# Editing a nanobody against a DUF4286 family protein

The target was a DUF4286 family protein: MTQKNGNAPSQHIGTTVLVVTMEVDEADEVEFNKWYNEQHLPERMAIPGYVSARRFKLEVENNNNALKYLCIWEMEDGSPLQSEMYKDQNTHPTELYLRVNETIKARTRGLYHQVYPEPGTSFEDRSGFHGERLPAHP

The starting nanobody, numbered sequentially along its chain, was: QLQLVESGGGLVQAGGSMRLSCAASGSHPELRDGWHRQAPGKQRELVAAIKGRSTEYDDSVKGRFTISRDNTKNTVYLQMNSLKVEDTAVYYCAREVLYDVSSEYYWGQGTQVTVSS

The predicted pose of the binder on its target:
């Protein structure tokens, strides 16, 4: 890390994300979001190797295949999912978690490793694309 | 350690009914439970499975067998009605504990069901 003025230090950025989507009926959203925000996020983020977690709600979909809620779990690598803390959390659920889990109608999960830019960095160049483009009309 | 214990098997006449039970230890929020059976000389086959409110049945038992789960007793049931001689098998309880990117599969010791004509 340089100490020059104007250089921001590299932020800690994970190389791996677990992408989770879930579908719940409107009637179940209050408890679902309470569990997620107040228990699930804090619980997982306490495990070494989790970097950040961000939750999103669906606004628009094109092909009617998207699920209503998305969580992106950023990790240093995939190792937190193999940890004793992770397993311990799953074997000692709360009553709220058990109740909420029964209300989830569908879910998808994917574990992704960063391929670009260099893992652990983000694309922040805002100069745009300056290569050859096709004309709008000949 | 998660353990599964089956009970309720035995001898029953064709056309009769029987309920199998599978008591499980431990609490896990995301589970896929099932019953499998293995007749003499055959491979073990899925009979029924349950995950949340979703159930799945082998075609040979649809309409006759019902899988259910009692979360307060951590017990999975298989209600078998209109039993046939071909239902004779050792029935095994299975539990798949689901994690985000992996799962763990557990089997019971099995219980014999014999359907006589």
């Amino acid at each position: 890390m340089t100490q020059k003025n104007g250089n921001a230090p590299s932020q800690h950025i994970g190389t791996t994300v677990l992408v989770v989507t879930m579908e719940v009926d409107e009637a179940d959203e209050v408890e679902f979001n309470k569990w997620y925000n107040e228990q699930h996020l804090p619980e997982r983020m306490a495990i070494p190797g989790y970097v950040s977690a961000r939750r999103f709600k669906l606004e628009v979909e094109n092909n009617n295949n998207a699920l209503k809620y998305l969580c992106i779990w950023e990790m240093e690598d995939g190792s937190p999912l193999q940890s004793e803390m992770y397993k311990d959390q799953n074997t000692h659920p709360t009553e709220l978690y058990l109740r909420v889990n029964e209300t989830i109608k569908a879910r998808t999960r994917g574990l992704y490793h960063q391929v670009y830019p260099e893992p652990g960095t983000s694309f922040e160049d805002r100069s745009g694309f300056h290569g050859e483009r096709l004309p709008a009309h000949p | 350690q998660l353990q599964l214990v089956e009970s309720g098997g035995g001898l029953v006449q064709a056309g009769g009914s029987m309920r199998l039970s599978c008591a499980a230890s431990g609490s896990h929020p995301e589970l896929r439970d099932g019953w499998h059976r293995q007749a003499p000389g055959k491979q073990r086959e899925l009979v029924a499975a349950i995950k949340g409110r979703s159930t799945e049945y082998d075609d040979s038992v649809k309409g006759r067998f019902t899988i259910s789960r009692d979360n307060t007793k951590n017990t999975v049931y298989l209600q078998m009605n209109s039993l046939k001689v071909e239902d004779t098998a050792v029935y095994y309880c299975a539990r798949e504990v689901l994690y985000d990117v992996s799962s763990e599969y557990y089997w019971g010791q099995g219980t014999q069901v014999t359907v006589s004509s």

Nothing was measured at the bench; structures and binding effects alike are a model's predictions.

## S27I+P29A+G52S

With S27I+P29A+G52S, predicted affinity rose. In CDR1, I27 kept the contact with target P93 and added target L98, a natural partner for a hydrophobic side chain. A29 traded packing against target P93 for N101, keeping its backbone hydrogen bond, while S52 in CDR2 only grazed the target. No edit could be credited alone, and this candidate became the running best.

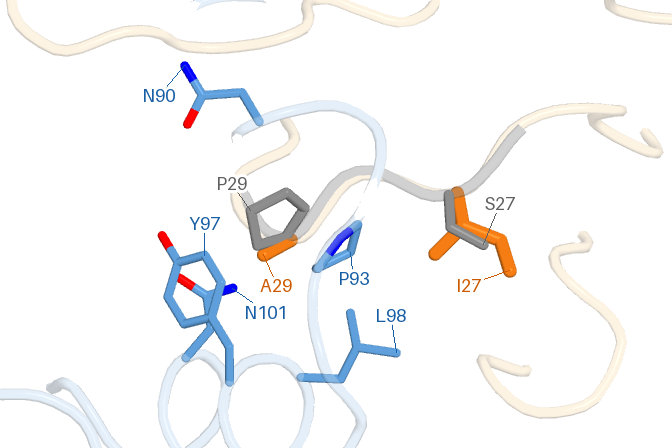
P29A and S27I are shown near target P93, Y97, L98 and N101, with old side chains gray, new ones orange and target residues blue. Here and below, any dashes link polar atoms that lie close in one sampled model; the discussion ignores those that don't recur across predictions.

## A29V+D100E

A29V+D100E made predicted affinity fall sharply. D100, in CDR3, had formed salt bridges with target R44 and R109 and hydrogen-bonded to target Y86. Both edits added bulk, perhaps too much, but the candidate could not be placed reliably.

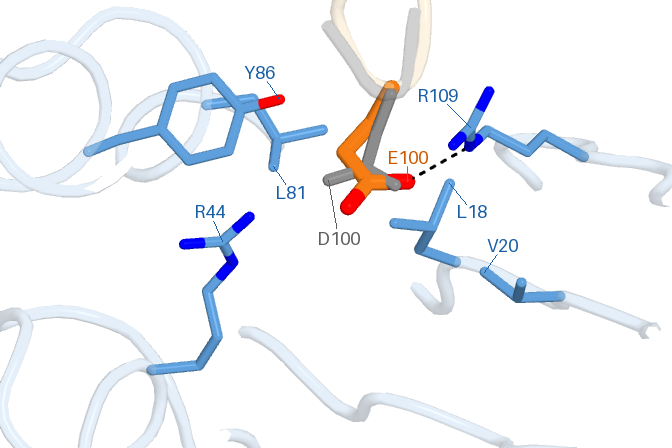
D100E is shown with target L18, R44, Y86 and R109.

## I27S+A29V+E30F

For I27S+A29V+E30F, all in CDR1, predicted affinity fell steeply. The binding geometry was uncertain. Still, phenylalanine could not replace the salt bridges from E30 to target R107 and R109, and serine offered less hydrophobic surface than I27.

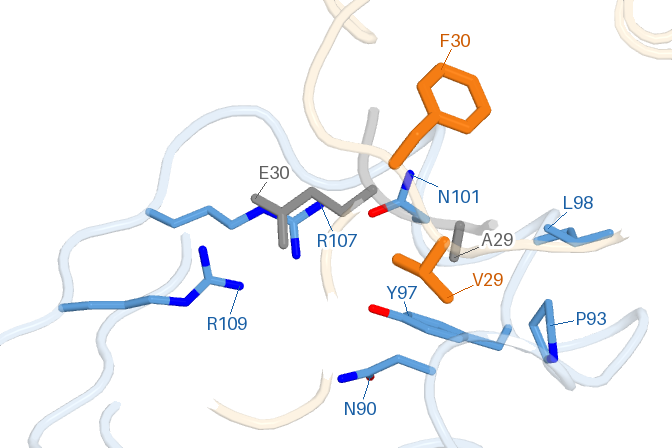
E30F and A29V are overlaid on the earlier pose, near target Y97, N101, R107 and R109.

## E30Y+D100N

E30Y+D100N brought a large fall in predicted affinity. No dependable pose emerged, but both edits neutralized acids that had faced the target's arginines, making lost charge pairing a plausible cause.

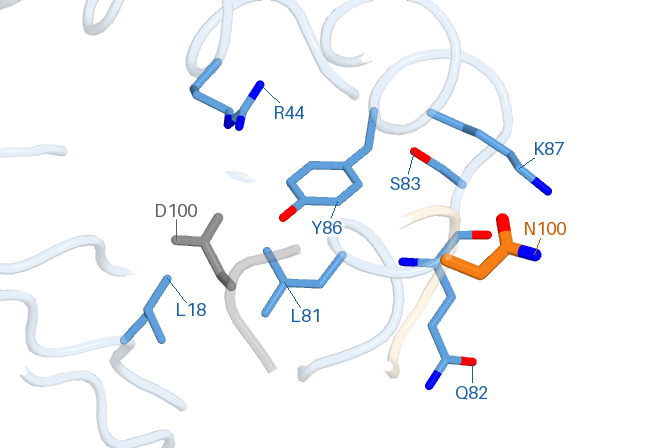
D100N is laid onto the earlier pose beside target L18, R44, L81 and Y86.

## H28N+E104F

After H28N+E104F, predicted affinity fell a long way. H28 in CDR1 had rested against target T91, and E104 in CDR3 had formed a salt bridge with target K87. Losing either might have mattered; the modelled complex was too uncertain to say.

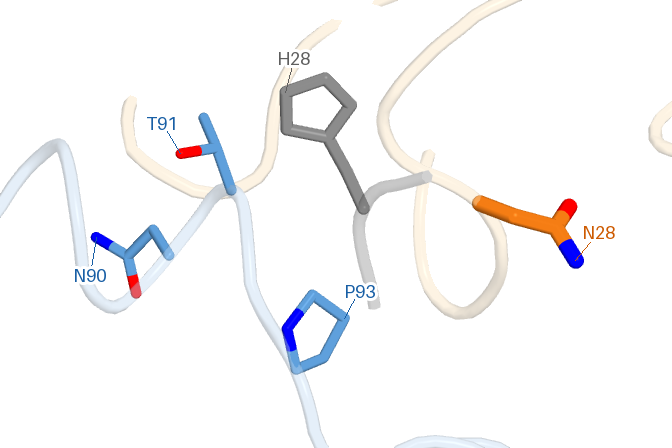
H28N is superimposed on the earlier pose near target N90, T91 and P93.

## S52K+D100W+V101M

With S52K+D100W+V101M, predicted affinity fell heavily. All three side chains grew, including the one at 101 that had lain against target L81. Crowding and the loss of D100's charge were possible causes, with no trustworthy pose to check them against.

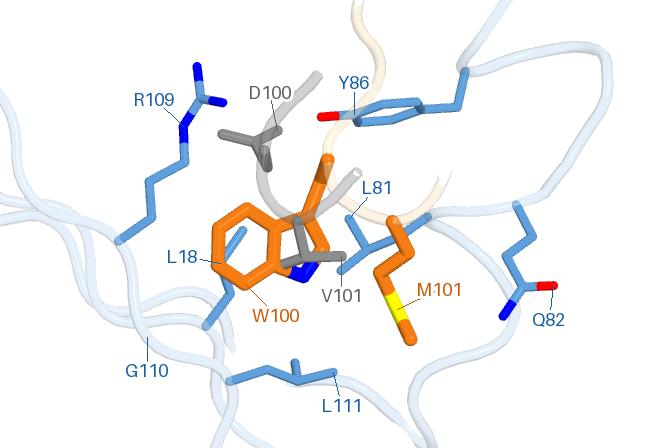
D100W and V101M appear with target L18, L81, Y86, R109 and L111.

## L31R+K51Q

For L31R+K51Q, predicted affinity rose. K51 in CDR2 had held a positive charge near target R107, and neutral glutamine, which just brushed that arginine, probably eased the repulsion. Position 31 in CDR1 had no stable contact before or after, though a contribution could not be excluded.

Nearby, binder S52 gained a hydrogen bond to the backbone of target N101 and packing against E102, while binder A29 picked up target P93. Both edits joined the running best.

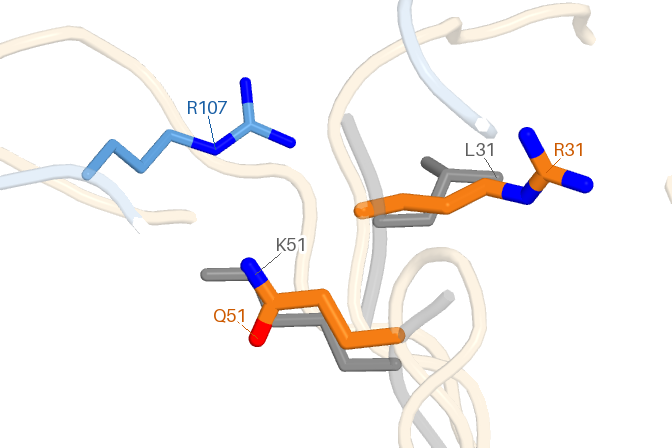
K51Q and L31R are shown with target R107.

## E56N+Y105D

E56N+Y105D left predicted affinity about level. Neither position, in CDR2 and CDR3 respectively, engaged the target consistently before or after, and the edits were not kept.

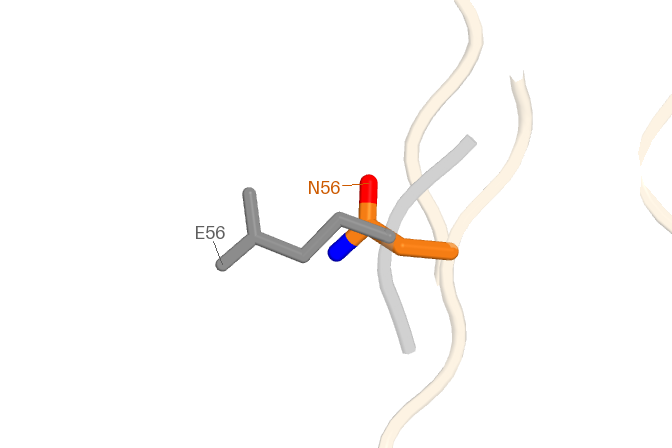
E56N is shown with no target residue close enough to draw.

## A29V+S52G+D100E

Under A29V+S52G+D100E, predicted affinity fell sharply. E100 kept the salt bridges but lost the side-chain hydrogen bond to target Y86, suggesting that length mattered as well as charge. G52 gave up the hydrogen bond to target N101, and neighboring binder R53 lost its hold on target E102. V29 reached target L98, but binder I27 lost that same contact.

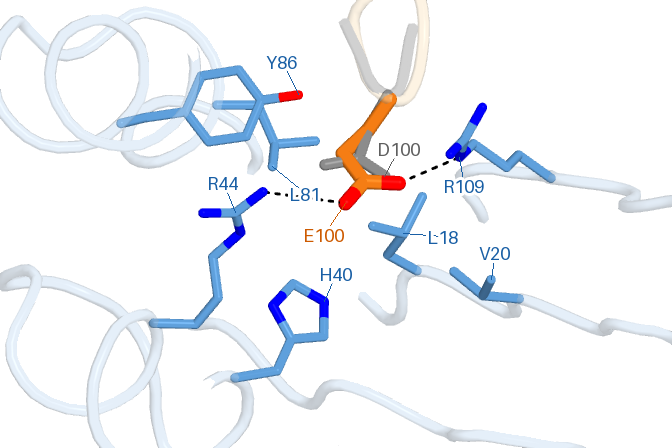
D100E appears among target L18, R44, L81, Y86 and R109.

## E30Y+R53L+V101L

E30Y+R53L+V101L produced a steep fall in predicted affinity. R53 in CDR2 had formed a salt bridge with target D28 and a hydrogen bond to the backbone of target E102. The new contacts were uncertain, but the candidate had shed charged partners for both acidic and basic parts of the target.

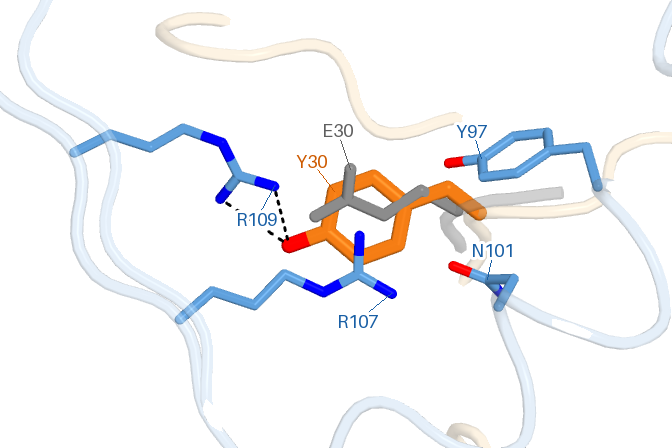
E30Y is drawn with target Y97, N101, R107 and R109.

## R53L+Y99H+V101P

With R53L+Y99H+V101P, predicted affinity fell far below the running best. Besides removing R53's charge, the edits shrank the CDR3 ring that had leaned on target Y86 and N90, and put a proline beside binder D100. That might have distorted the loop, although no convincing pose was found.

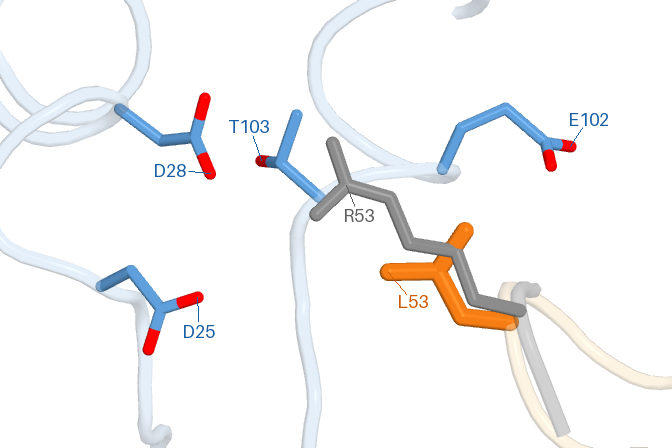
R53L is overlaid on the earlier pose near target D25, D28, E102 and T103.

## I27L+H28T+D100I

I27L+H28T+D100I led to a large fall in predicted affinity. I100 nestled against target L18, L81 and Y86 but made none of aspartate's salt bridges or hydrogen bonds. In CDR1, L27 lost target L98, and position 28 remained only lightly engaged.

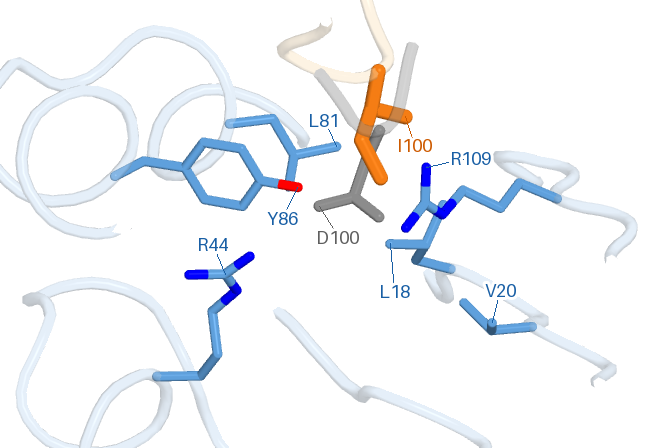
D100I is shown among target L18, R44, L81, Y86 and R109.

## Q51D+D100F

For Q51D+D100F, predicted affinity fell heavily. An acid at 51 might have paired with target R107, but D51 found no lasting partner. F100 lay against target L18, L81 and R109 without the former polar bonds, and binder S52 lost its hydrogen bond too.

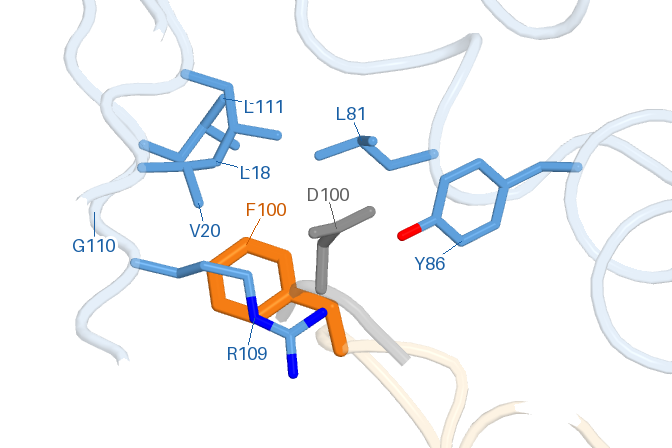
D100F is drawn beside target L18, L81, Y86 and R109.

## R53F+D100W

After R53F+D100W, predicted affinity fell steeply. Both rings found packing, F53 against target K105 and R107 and W100 around target L18 and L81, but both positions lost their salt bridges. New hydrogen bonds from the CDR1 backbone to target N90 apparently did not compensate.

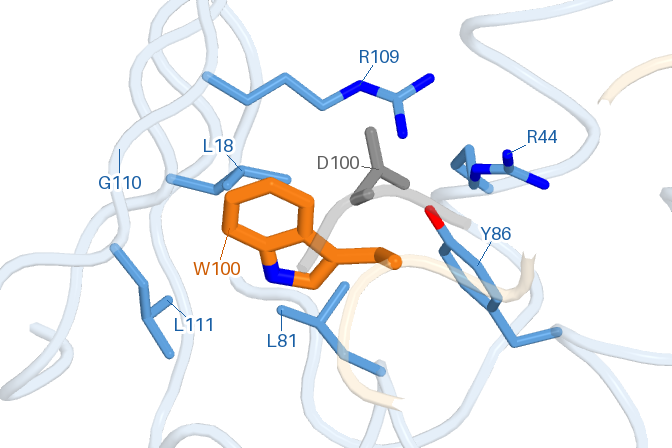
D100W appears with target L18, R44, L81, Y86 and R109.

## L98Y+Y105D

With L98Y+Y105D, both in the binder's CDR3, predicted affinity rose. The contacts did not explain it: neither position touched the target steadily, and binder A29 even lost target P93. Y105D had made little difference alongside E56N, which hinted at L98Y or the combination. Both edits were carried forward.

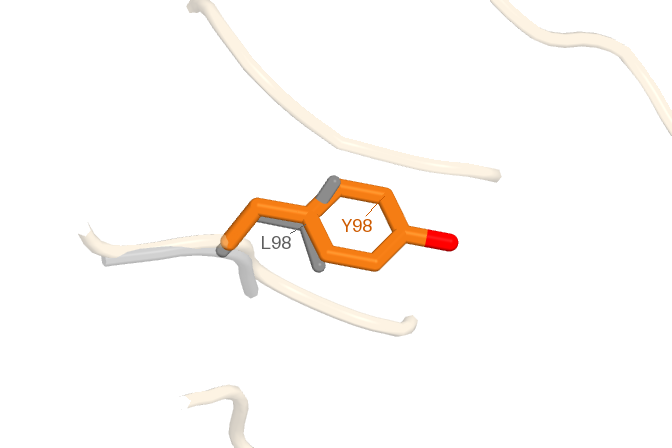
Binder L98Y is shown with no target residue within drawing range.

## A29P+R31S+D100E

A29P+R31S+D100E made predicted affinity fall sharply. E100 again kept the salt bridges while losing the side-chain hydrogen bond to target Y86. P29, like valine earlier, reached target L98 as binder I27 lost it, and S31 gave up a glancing contact there. Either loop could have been responsible.

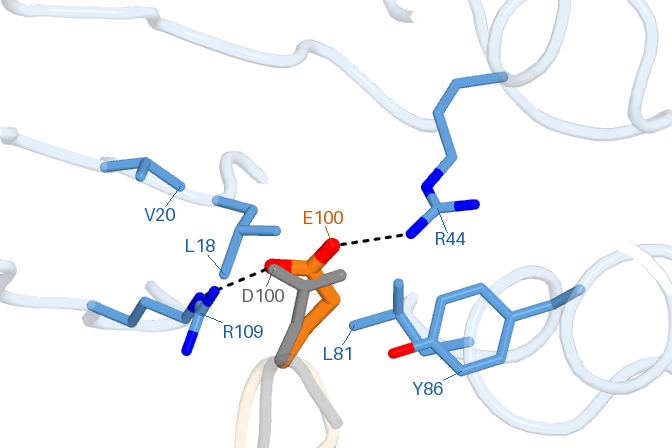
D100E is drawn with target R44, L81, Y86 and R109.

## S27I+P29A+L31R+K51Q+G52S+L98Y+Y105D

The best design overall combined these edits. Its predicted affinity had risen far above the start's, and its interface was modelled with moderate confidence.

Its sequence was: QLQLVESGGGLVQAGGSMRLSCAASGIHAERRDGWHRQAPGKQRELVAAIQSRSTEYDDSVKGRFTISRDNTKNTVYLQMNSLKVEDTAVYYCAREVYYDVSSEDYWGQGTQVTVSS

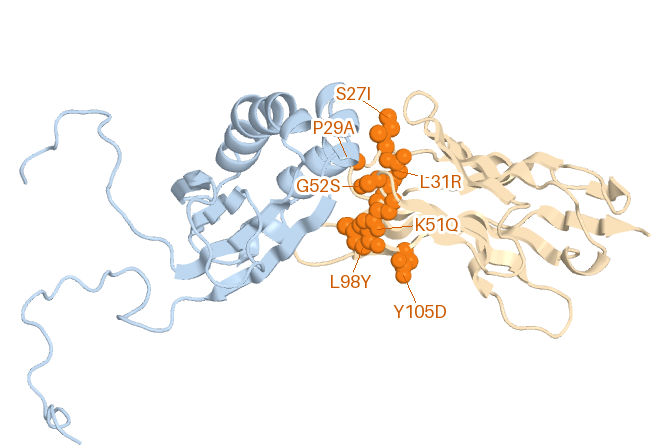
The whole final complex shows the target in pale blue, the binder in pale orange, and side chains that differ from the start as orange spheres.

So what did this target want? The predictions favored matched charges: binder D100 against target R44 and R109, binder E30 against target R107 and R109, and binder R53 against target D28. Framework R69, never edited, paired with target E102. Every candidate that replaced D100 fared far worse, even with glutamate, although each carried other edits too.

Around those charges, the predictions favored hydrophobic I27, compact A29, neutral Q51 and hydrogen-bonding S52 on the binder, with aromatic Y99 against target Y86 and N90 and aliphatic V101 against target L81 and L111. Binder Y98 and D105 were favored together, for no visible reason. The predictions argued against a positive charge at 51, extra bulk at 29 and, most consistently, trading salt bridges for hydrophobic packing.